# Nanobody mutations against a DUF465 domain-containing protein

The target is a DUF465 domain-containing protein from Pseudomonadota.

Target sequence: MTVESIAVSNNQPVELFDARSRIAHLEAKVEQADYLLAEALDSSVDYEDMLRKMQMAQKTLKEALGQERELMRLA

Starting nanobody, numbered sequentially along the chain: QVQLVESGGGLVQAGGSLRLSCAASGFTFPILLMAWYRQAPGKEREWVAAILVSTGSTKYADSVKGRFTISRDNAKNTVYLQMNSLKPEDTAVYYCYVLSFDEYWGQGTQVTVSA

Predicted complex (target, then binder):
């Protein structure tokens, strides 16, 4: 047994790897949206600024969800 | 199935109090923000109060500050609006709003404040 044969044992299905990458992308979008929502509530200069930040958060989430729905339709 | 169940509306005299509840269920993604909006006859829907789930931070429209309190029960995904010192201009249909990955609206609950 050699060092190379140990290294070969680290494999996983491409499909599972793609799912992990898609989940990580969605989680990143949730973090981005949560940051914008926190800024909307905590740091906005007026009502219009708050609404703009909430809309940016909603747009971030809606675009990510639309991408996932399209991928699920094709699968 | 995603459901928002609103309750607590009704008829009350000016100066009185009401507590609205909105129970959220069936969500598979995290809820990020819960809020209350209202719409009086012939007017556009307007924001009233919001609470951020991650931090518990709250914000209120100027017209309700000091009179209304938004809160939520983490264990039940239920948001509340405690409405004190009610005025006739608070008369409206109050809508629960939830932002997860998509936005969700309740069917509305009527609040009527008589002089």
């Amino acid at each position: 047994m050699t060092v190379e044969s140990i290294a070969v044992s680290n494999n996983q299905p491409v499909e599972l790897f793609d799912a992990r990458s898609r989940i990580a992308h969605l989680e990143a979008k949730v973090e981005q949206a949560d940051y914008l929502l926190a800024e909307a509530l905590d740091s906005s200069v007026d009502y219009e600024d708050m609404l703009r930040k909430m809309q940016m958060a909603q747009k971030t989430l809606k675009e990510a969800l639309g991408q996932e729905r399209e991928l699920m339709r094709l699968a | 199935q995603v459901q928002l169940v609103e309750s607590g509306g009704g008829l009350v005299q000016a100066g009185g109090s009401l507590r609205l509840s909105c129970a959220a269920s069936g969500f598979t993604f995290p809820i990020l923000l819960m809020a209350w909006y209202r719409q009086a006859p012939g007017k556009e829907r307007e924001w009233v109060a919001a609470i951020l789930v991650s931090t518990g931070s709250t914000k209120y429209a100027d017209s309700v500050k000091g009179r209304f309190t938004i809160s939520r029960d983490n264990a039940k995904n239920t948001v509340y609006l405690q409405m004190n010192s009610l005025k006739p201009e608070d008369t409206a249909v109050y809508y629960c709003y939830v932002l997860s990955f998509d936005e969700y609206w309740g069917q509305g609950t009527q609040v009527t404040v008589s002089a």

All structures and outcomes here come from computational prediction, and none has been measured in an experiment.

## CDR1 and CDR3 along the target's helices

Round 1 mutates binder Leu32 to Ile and Leu99 to Phe. Both leucines touch target Leu37 and Leu61, with Leu32 also reaching Val30 and Leu99 reaching Gln58. The pair yields a far looser predicted binder than the starting design, which remains the baseline. No reliable bound arrangement emerges, so the two effects cannot be separated.

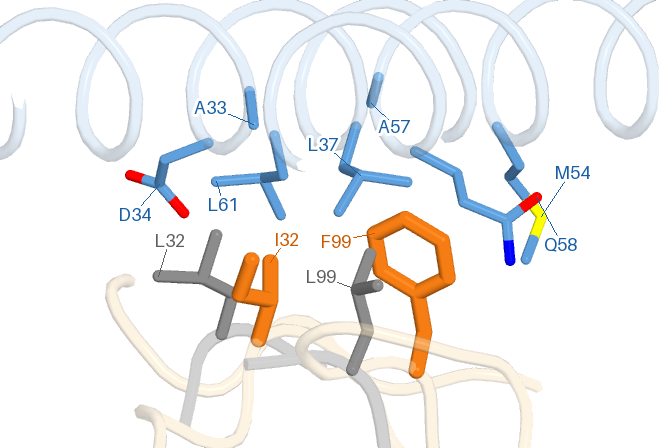
Binder Leu32 to Ile and Leu99 to Phe near target Leu37, Gln58 and Leu61, with old side chains gray, new ones orange and target residues blue. In every panel, a dashed line is a polar contact in that particular model; the text counts only contacts that most of the models share.

Round 2 changes binder Tyr97 to Ser and Asp102 to Trp. The tyrosine grazes target Gln58, and the aspartate rests on target Leu65. Together these are a predicted loss for binding. Trp102 lies against target Leu65 and Arg69, while Ser97 makes no lasting contact. The added surface may not make up for removing the tyrosine ring, though neither mutation is tested alone.

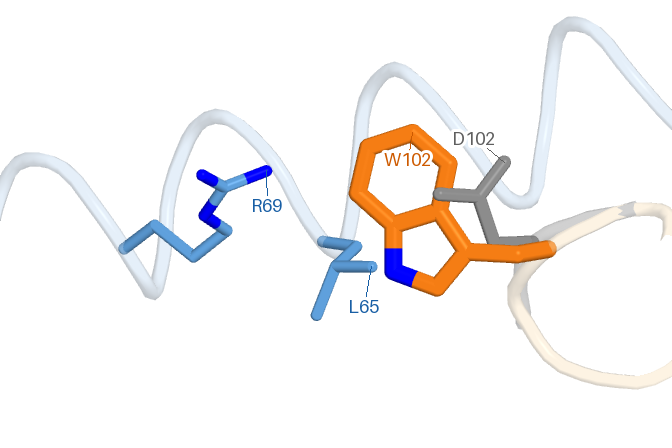
Binder Asp102 to Trp beside target Leu65 and Arg69.

## The CDR2 and CDR3 contact surfaces

Round 3 takes binder Leu52 to Lys and Ser100 to Trp. Leu52, in CDR2, sits on target Leu37 and Ala38, while Ser100, in CDR3, only brushes target Leu61. Carrying both, the binder is expected to attach much less firmly. Its placement becomes uncertain, perhaps because of a charge on a nonpolar patch, the bulky new ring, or both.

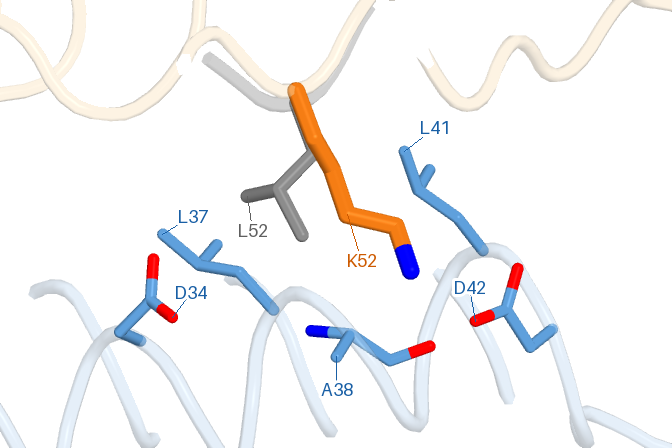
Binder Leu52 to Lys, overlaid on the baseline pose near target Asp34, Leu37 and Ala38.

Round 4 mutates binder Ser100 to Met and Glu103 to Leu. The serine lies at the edge of target Leu61, and the glutamate hydrogen bonds to target Gln58. In this variant, the modelled interaction is greatly weakened, with no dependable pose. Leucine cannot supply the glutamate's hydrogen bond, which may be part of the cost.

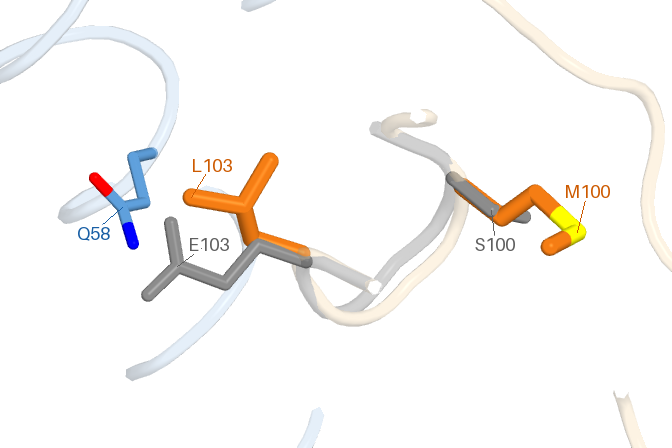
Binder Ser100 to Met and Glu103 to Leu, overlaid on the baseline pose near target Gln58.

Round 5 changes binder Leu99 to Val and Ser100 to Val. Leu99 meets target Leu37, Gln58 and Leu61, the last of which Ser100 also skims. The two valines yield a much looser binder in the prediction, and no clear complex forms. Valine may be too short at position 99, or adjacent beta-branched residues may reshape the loop.

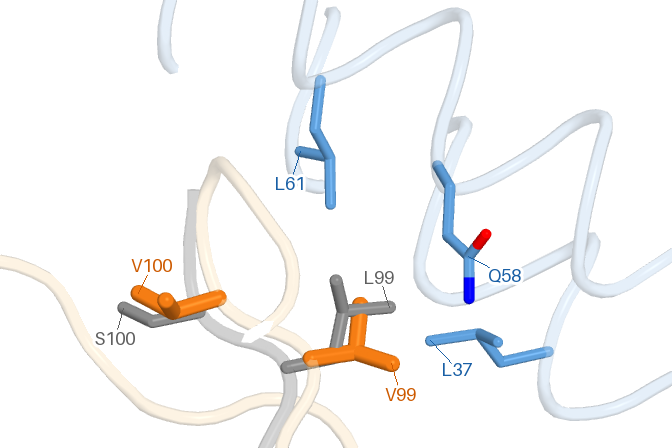
Binder Leu99 to Val and Ser100 to Val near target Leu37, Gln58 and Leu61.

Round 6 tests binder Leu52 to Met alone, at the contact with target Leu37 and Ala38. As computed, this is a loss for binding. The nanobody shifts, placing Met52 on target Leu41, Met50 and Met54. Some contacts appear elsewhere, but binder Ser57 loses its hydrogen bond to target Asp42, and CDR1 gives up contacts with target Val30 and Leu37. The longer, flexible chain seems to favor another nonpolar patch at its neighbors' expense.

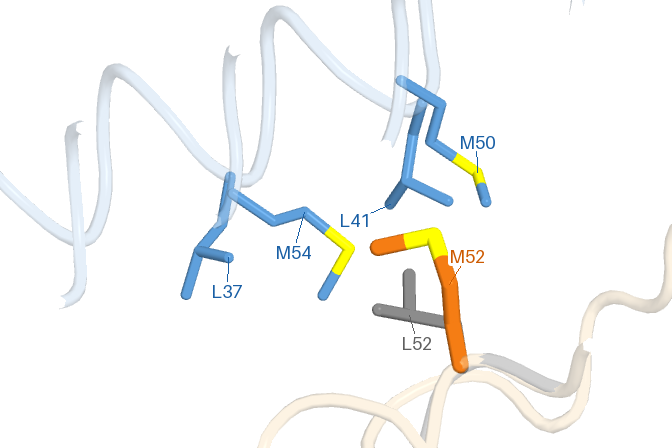
Binder Leu52 to Met near target Leu41, Met50 and Met54, with the baseline overlaid on the variant's pose.

Round 7 combines binder Leu52 to His with Leu99 to Ile. The first leucine covers target Leu37 and Ala38, and the second covers target Leu37, Gln58 and Leu61. With these mutations, the binder is predicted to attach more firmly, and it becomes the baseline.

His52 keeps the old packing, adds target Leu41, and hydrogen bonds to both the side chain and backbone of target Asp34. Ile99 retains target Leu37 and Gln58. Binder Leu33 and Ala50 also close onto target Leu41, while CDR1 lets go of target Met54 and Leu61. Histidine plausibly suits this spot because its ring can pack while its nitrogens bond to the nearby acid, but Ile99 may share the credit.

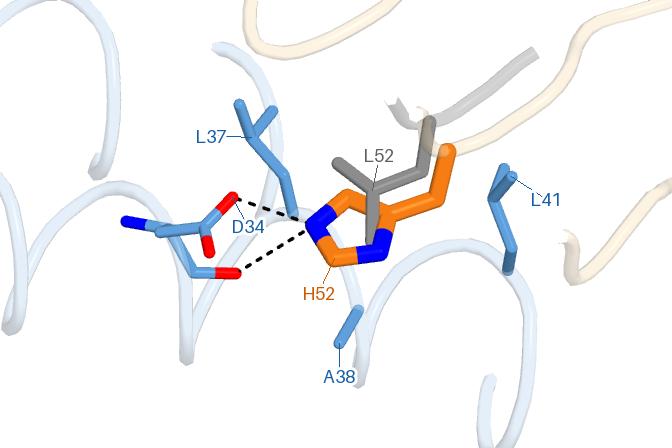
Binder Leu52 to His among target Asp34, Leu37, Ala38 and Leu41.

Round 8 takes binder Ala50 to Met and Asp102 to Glu. The alanine touches target Leu41, and the aspartate now just reaches target Lys62. In this variant, the predicted interaction is much weaker and the pose is unresolved. Methionine may crowd a space that fits alanine, although the glutamate could also contribute.

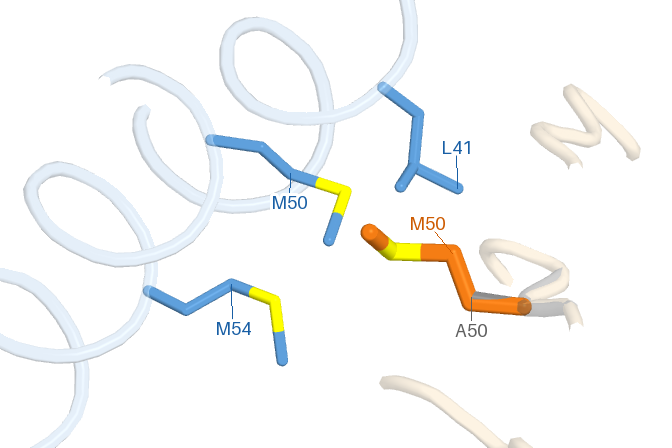
Binder Ala50 to Met, overlaid on the baseline pose near target Leu41, Met50 and Met54.

Round 9 mutates binder His52 to Arg, replacing the ring that bonds to target Asp34 and covers Leu37, Ala38 and Leu41. This single mutation yields a far looser predicted binder, with no trustworthy placement. The site appears to need histidine's compact shape and bonding geometry more than a positive charge near the acid.

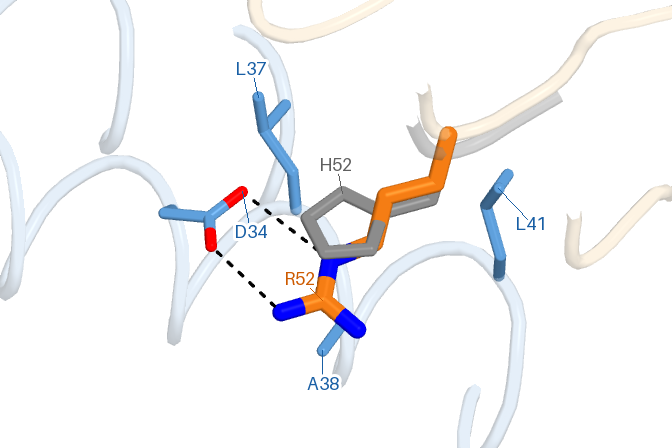
Binder His52 to Arg beside target Asp34, Leu37, Ala38 and Leu41.

## The CDR1 rim

Round 10 changes binder Thr28 to Gln, at a position with no persistent target contact. By the prediction, it is essentially a non-event for binding, and the baseline keeps threonine. Gln28 also stays clear of the target, which probably explains the tolerance. Contacts of binder Leu33 with target Leu41 and binder Phe101 with target Leu61 lapse at no evident cost.

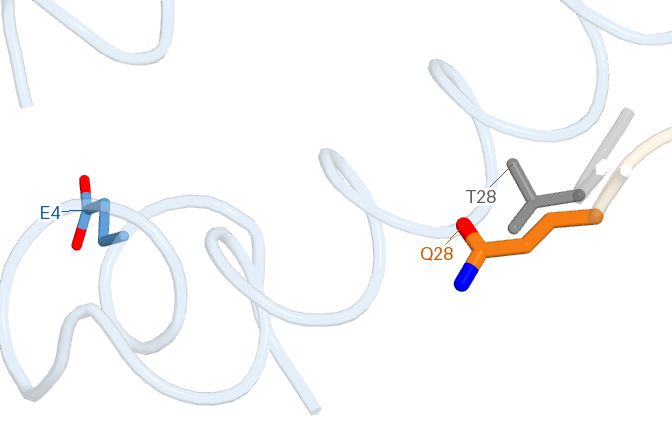
Binder Thr28 to Gln, shown with target Glu4.

## CDR2 and CDR3 around target Leu37 and Leu41

Round 11 pairs binder His52 to Val with Ile99 to Leu. The histidine holds target Asp34 and the adjoining nonpolar patch, and the isoleucine touches target Leu37 and Gln58. Carrying this pair, the binder is expected to attach far less firmly. It moves so that Val52 meets target Leu41 and Met50, and Leu99 meets target Met54, Gln55 and Gln58. New hydrogen bonds form to target Tyr47 and Gln58, but apparently do not replace the histidine's anchoring.

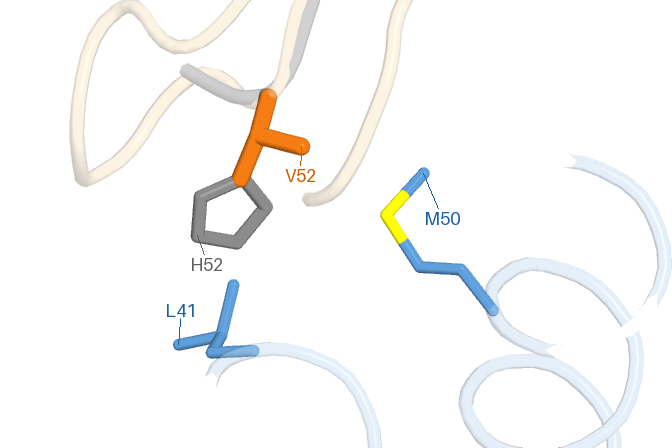
Binder His52 to Val near target Leu41 and Met50, with the baseline overlaid on the variant's pose.

Round 12 mutates binder His52 to Leu and Ile99 to Arg, again altering the contacts around target Asp34, Leu37 and Gln58. Here the computed interaction is greatly weakened, and the binder finds no definite position. Leucine gives up the histidine's hydrogen bonds, and arginine may bury a charge against target Leu37.

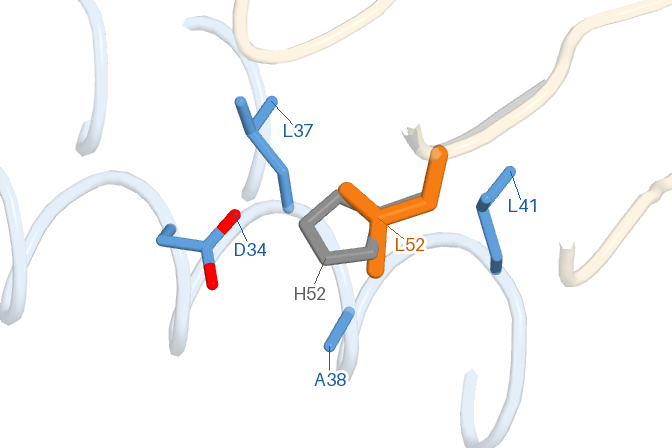
Binder His52 to Leu near target Asp34, Leu37, Ala38 and Leu41.

Round 13 changes binder Lys59 to Arg in CDR2, where the lysine lies across target Leu41 and Met50. The swap yields a much looser binder as modelled, without a reliable pose. Since the charge is conserved, the likely issue is shape: a broad guanidinium group may not fit where the slender lysine does.

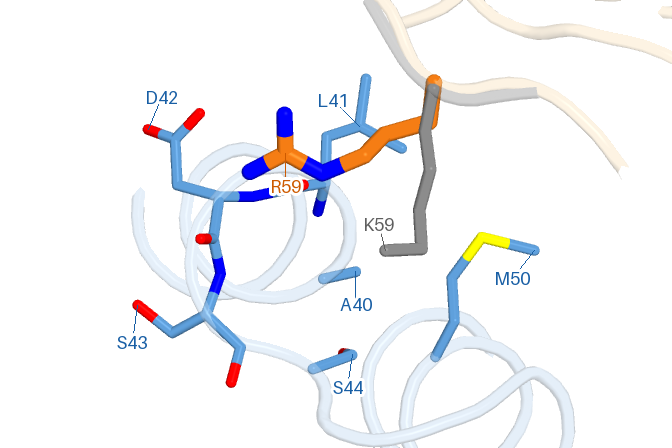
Binder Lys59 to Arg, overlaid on the baseline pose near target Leu41, Ser44 and Met50.

Round 14 takes binder Ala50 to Trp and His52 to Leu. Both old residues touch target Leu41, and the histidine also engages target Asp34, Leu37 and Ala38. The combination is a large predicted loss for binding and leaves the arrangement uncertain. Missing hydrogen bonds and crowding at binder position 50 are both plausible causes.

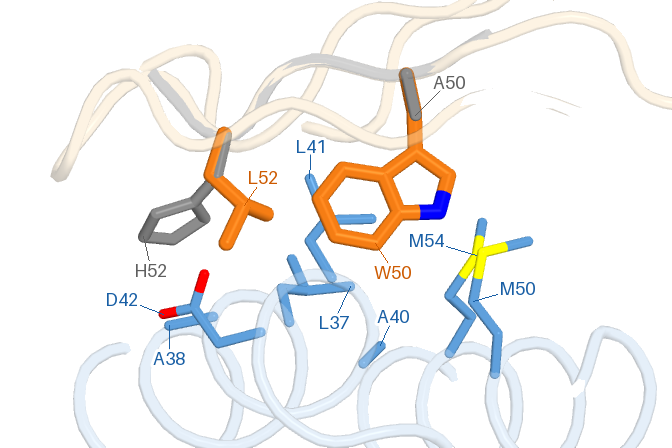
Binder Ala50 to Trp and His52 to Leu, overlaid on the baseline pose near target Leu37, Leu41 and Met50.

## CDR1 and the CDR3 contacts at target Gln58

Round 15 mutates binder Phe29 to Ser and Glu103 to Asn. The phenylalanine rests on target Val3 and Val30, and the glutamate hydrogen bonds to target Gln58. With both mutations, the binder is predicted to attach more firmly, and they join the baseline. Ser29 has no regular partner, and Asn103 simply lies against target Gln58, so the contacts do not explain the gain.

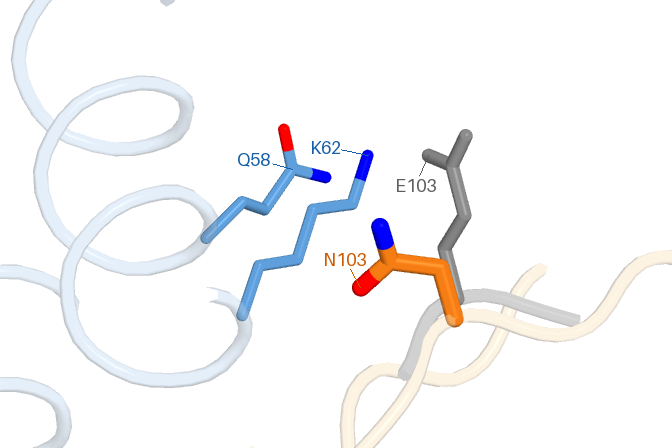
Binder Glu103 to Asn beside target Gln58 and Lys62.

Round 16 changes binder Ile99 to Tyr, at the contact with target Leu37 and Gln58. In this variant, the modelled interaction is strengthened, and Tyr99 is carried forward. It keeps both partners, adds target Met54, and hydrogen bonds to the backbone of target Met54 and Gln58.

Elsewhere, binder Tyr37 gains a hydrogen bond to target Tyr47, and binder Lys59 gains one to the backbone of target Ser44. Binder Tyr97 trades its bond with target Gln58 for packing against Met54, while CDR1 sheds contacts with target Val30 and Leu37. Tyrosine probably helps by spanning the nonpolar surface and bringing a hydroxyl to the helix backbone.

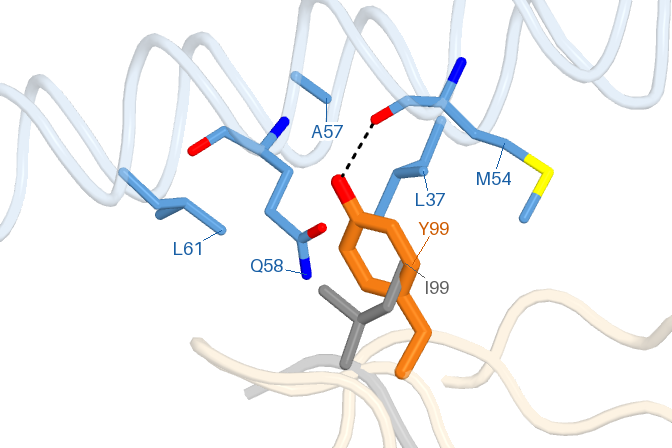
Binder Ile99 to Tyr among target Leu37, Met54 and Gln58.

Round 17 combines binder Leu32 to Trp with Tyr99 to Asp. Both old residues touch target Leu37, and the tyrosine also holds target Met54 and Gln58. These mutations yield a far looser predicted binder with no settled pose. Aspartate puts a short, charged group on a largely nonpolar surface, and tryptophan may be too large beside it.

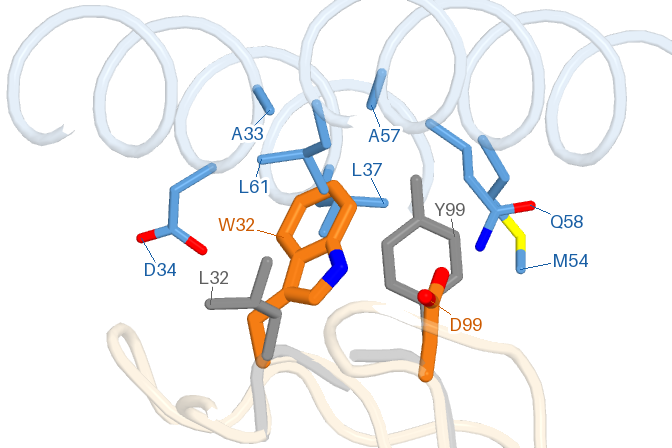
Binder Leu32 to Trp and Tyr99 to Asp, overlaid on the baseline pose near target Leu37, Met54 and Gln58.

## The target's Ser44 loop and flanking helices

Round 18 mutates binder Lys59 to Trp. The lysine lies on target Leu41 and Met50 and bonds to the backbone of target Ser44. As computed, this is a large loss for binding. The nanobody shifts, with Trp59 bonding to the backbone of target Val45 and leaning on Tyr47 and Met50. Binder Leu32, Leu33 and Trp47 lose target Leu37, Leu41 and Met50, respectively. Despite some new contacts, the big ring seems to draw the binder off its central patch.

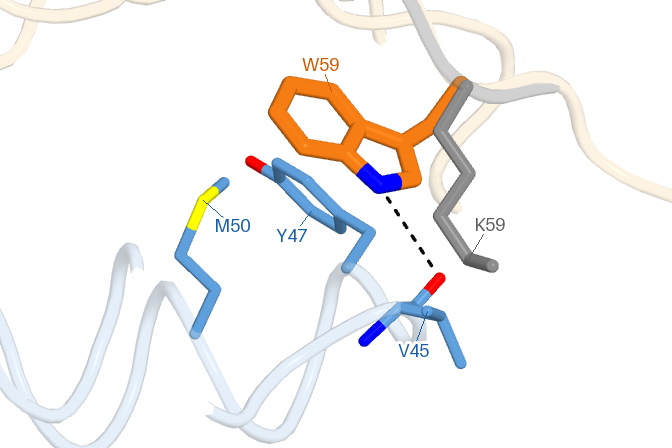
Binder Lys59 to Trp near target Val45, Tyr47 and Met50, with the baseline overlaid on the variant's pose.

Round 19 takes binder His52 to Arg and Tyr99 to Leu. The two rings flank target Leu37, the first bonding to target Asp34 and the second to the backbone of target Met54 and Gln58. Carrying these mutations, the binder is expected to attach much less firmly. Arg52 forms a salt bridge with target Asp34 and touches Leu37 and Ala38, while Leu99 meets target Leu37, Gln58 and Leu61. The rings' backbone hydrogen bonds disappear, as do the bonds to target Tyr47 and Ser44. A salt bridge apparently cannot compensate for that network.

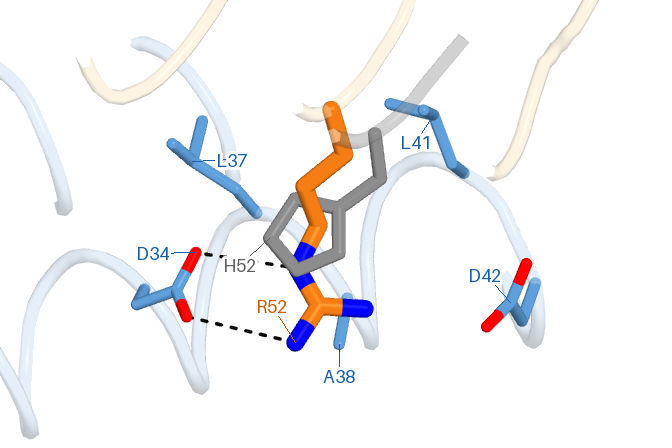
Binder His52 to Arg near target Asp34, Leu37 and Ala38.

## The whole interface

The best design is the round 16 variant, carrying Phe29 to Ser, Leu52 to His, Leu99 to Tyr and Glu103 to Asn. It is predicted to bind far more tightly than the starting nanobody, with a confidently modelled interface.

Its sequence: QVQLVESGGGLVQAGGSLRLSCAASGFTSPILLMAWYRQAPGKEREWVAAIHVSTGSTKYADSVKGRFTISRDNAKNTVYLQMNSLKPEDTAVYYCYVYSFDNYWGQGTQVTVSA

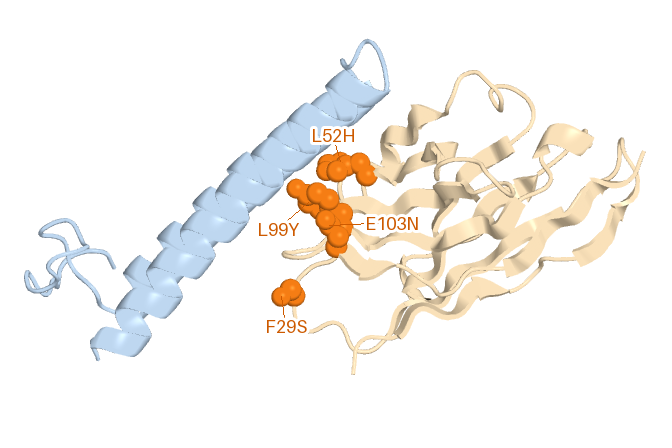
The final complex, with the target pale blue, the binder pale orange and side chains that differ from the start as orange spheres.

The predictions favor a binder that covers the target's nonpolar helical surface around Leu37, Leu41, Met50 and Met54 with side chains that both pack and hydrogen bond. On the binder, that means histidine at 52 facing target Asp34, tyrosine at 99 reaching the backbone of target Met54 and Gln58, and a slender lysine at 59 extending to target Ser44.

Binder Leu32, Leu33, Trp47, Ala50, Tyr97 and Phe101 provide the surrounding packing. Binder Tyr37, Ser54, Ser57 and Asn103 add hydrogen bonds to target Tyr47, Asp34, Asp42 and Gln58, respectively. Ser29 and Asn103 in the binder are supported only as a pair, and its position 28 tolerates glutamine.

The predictions disfavor arginine or methionine at binder position 52 and arginine or tryptophan at 59. Less directly, paired mutations argue against bulk at 50, charge at 99, and replacing Leu32 or Ser100. They also disfavor new contacts that come with moving the nanobody, since every variant that shifts the pose is predicted to bind more weakly.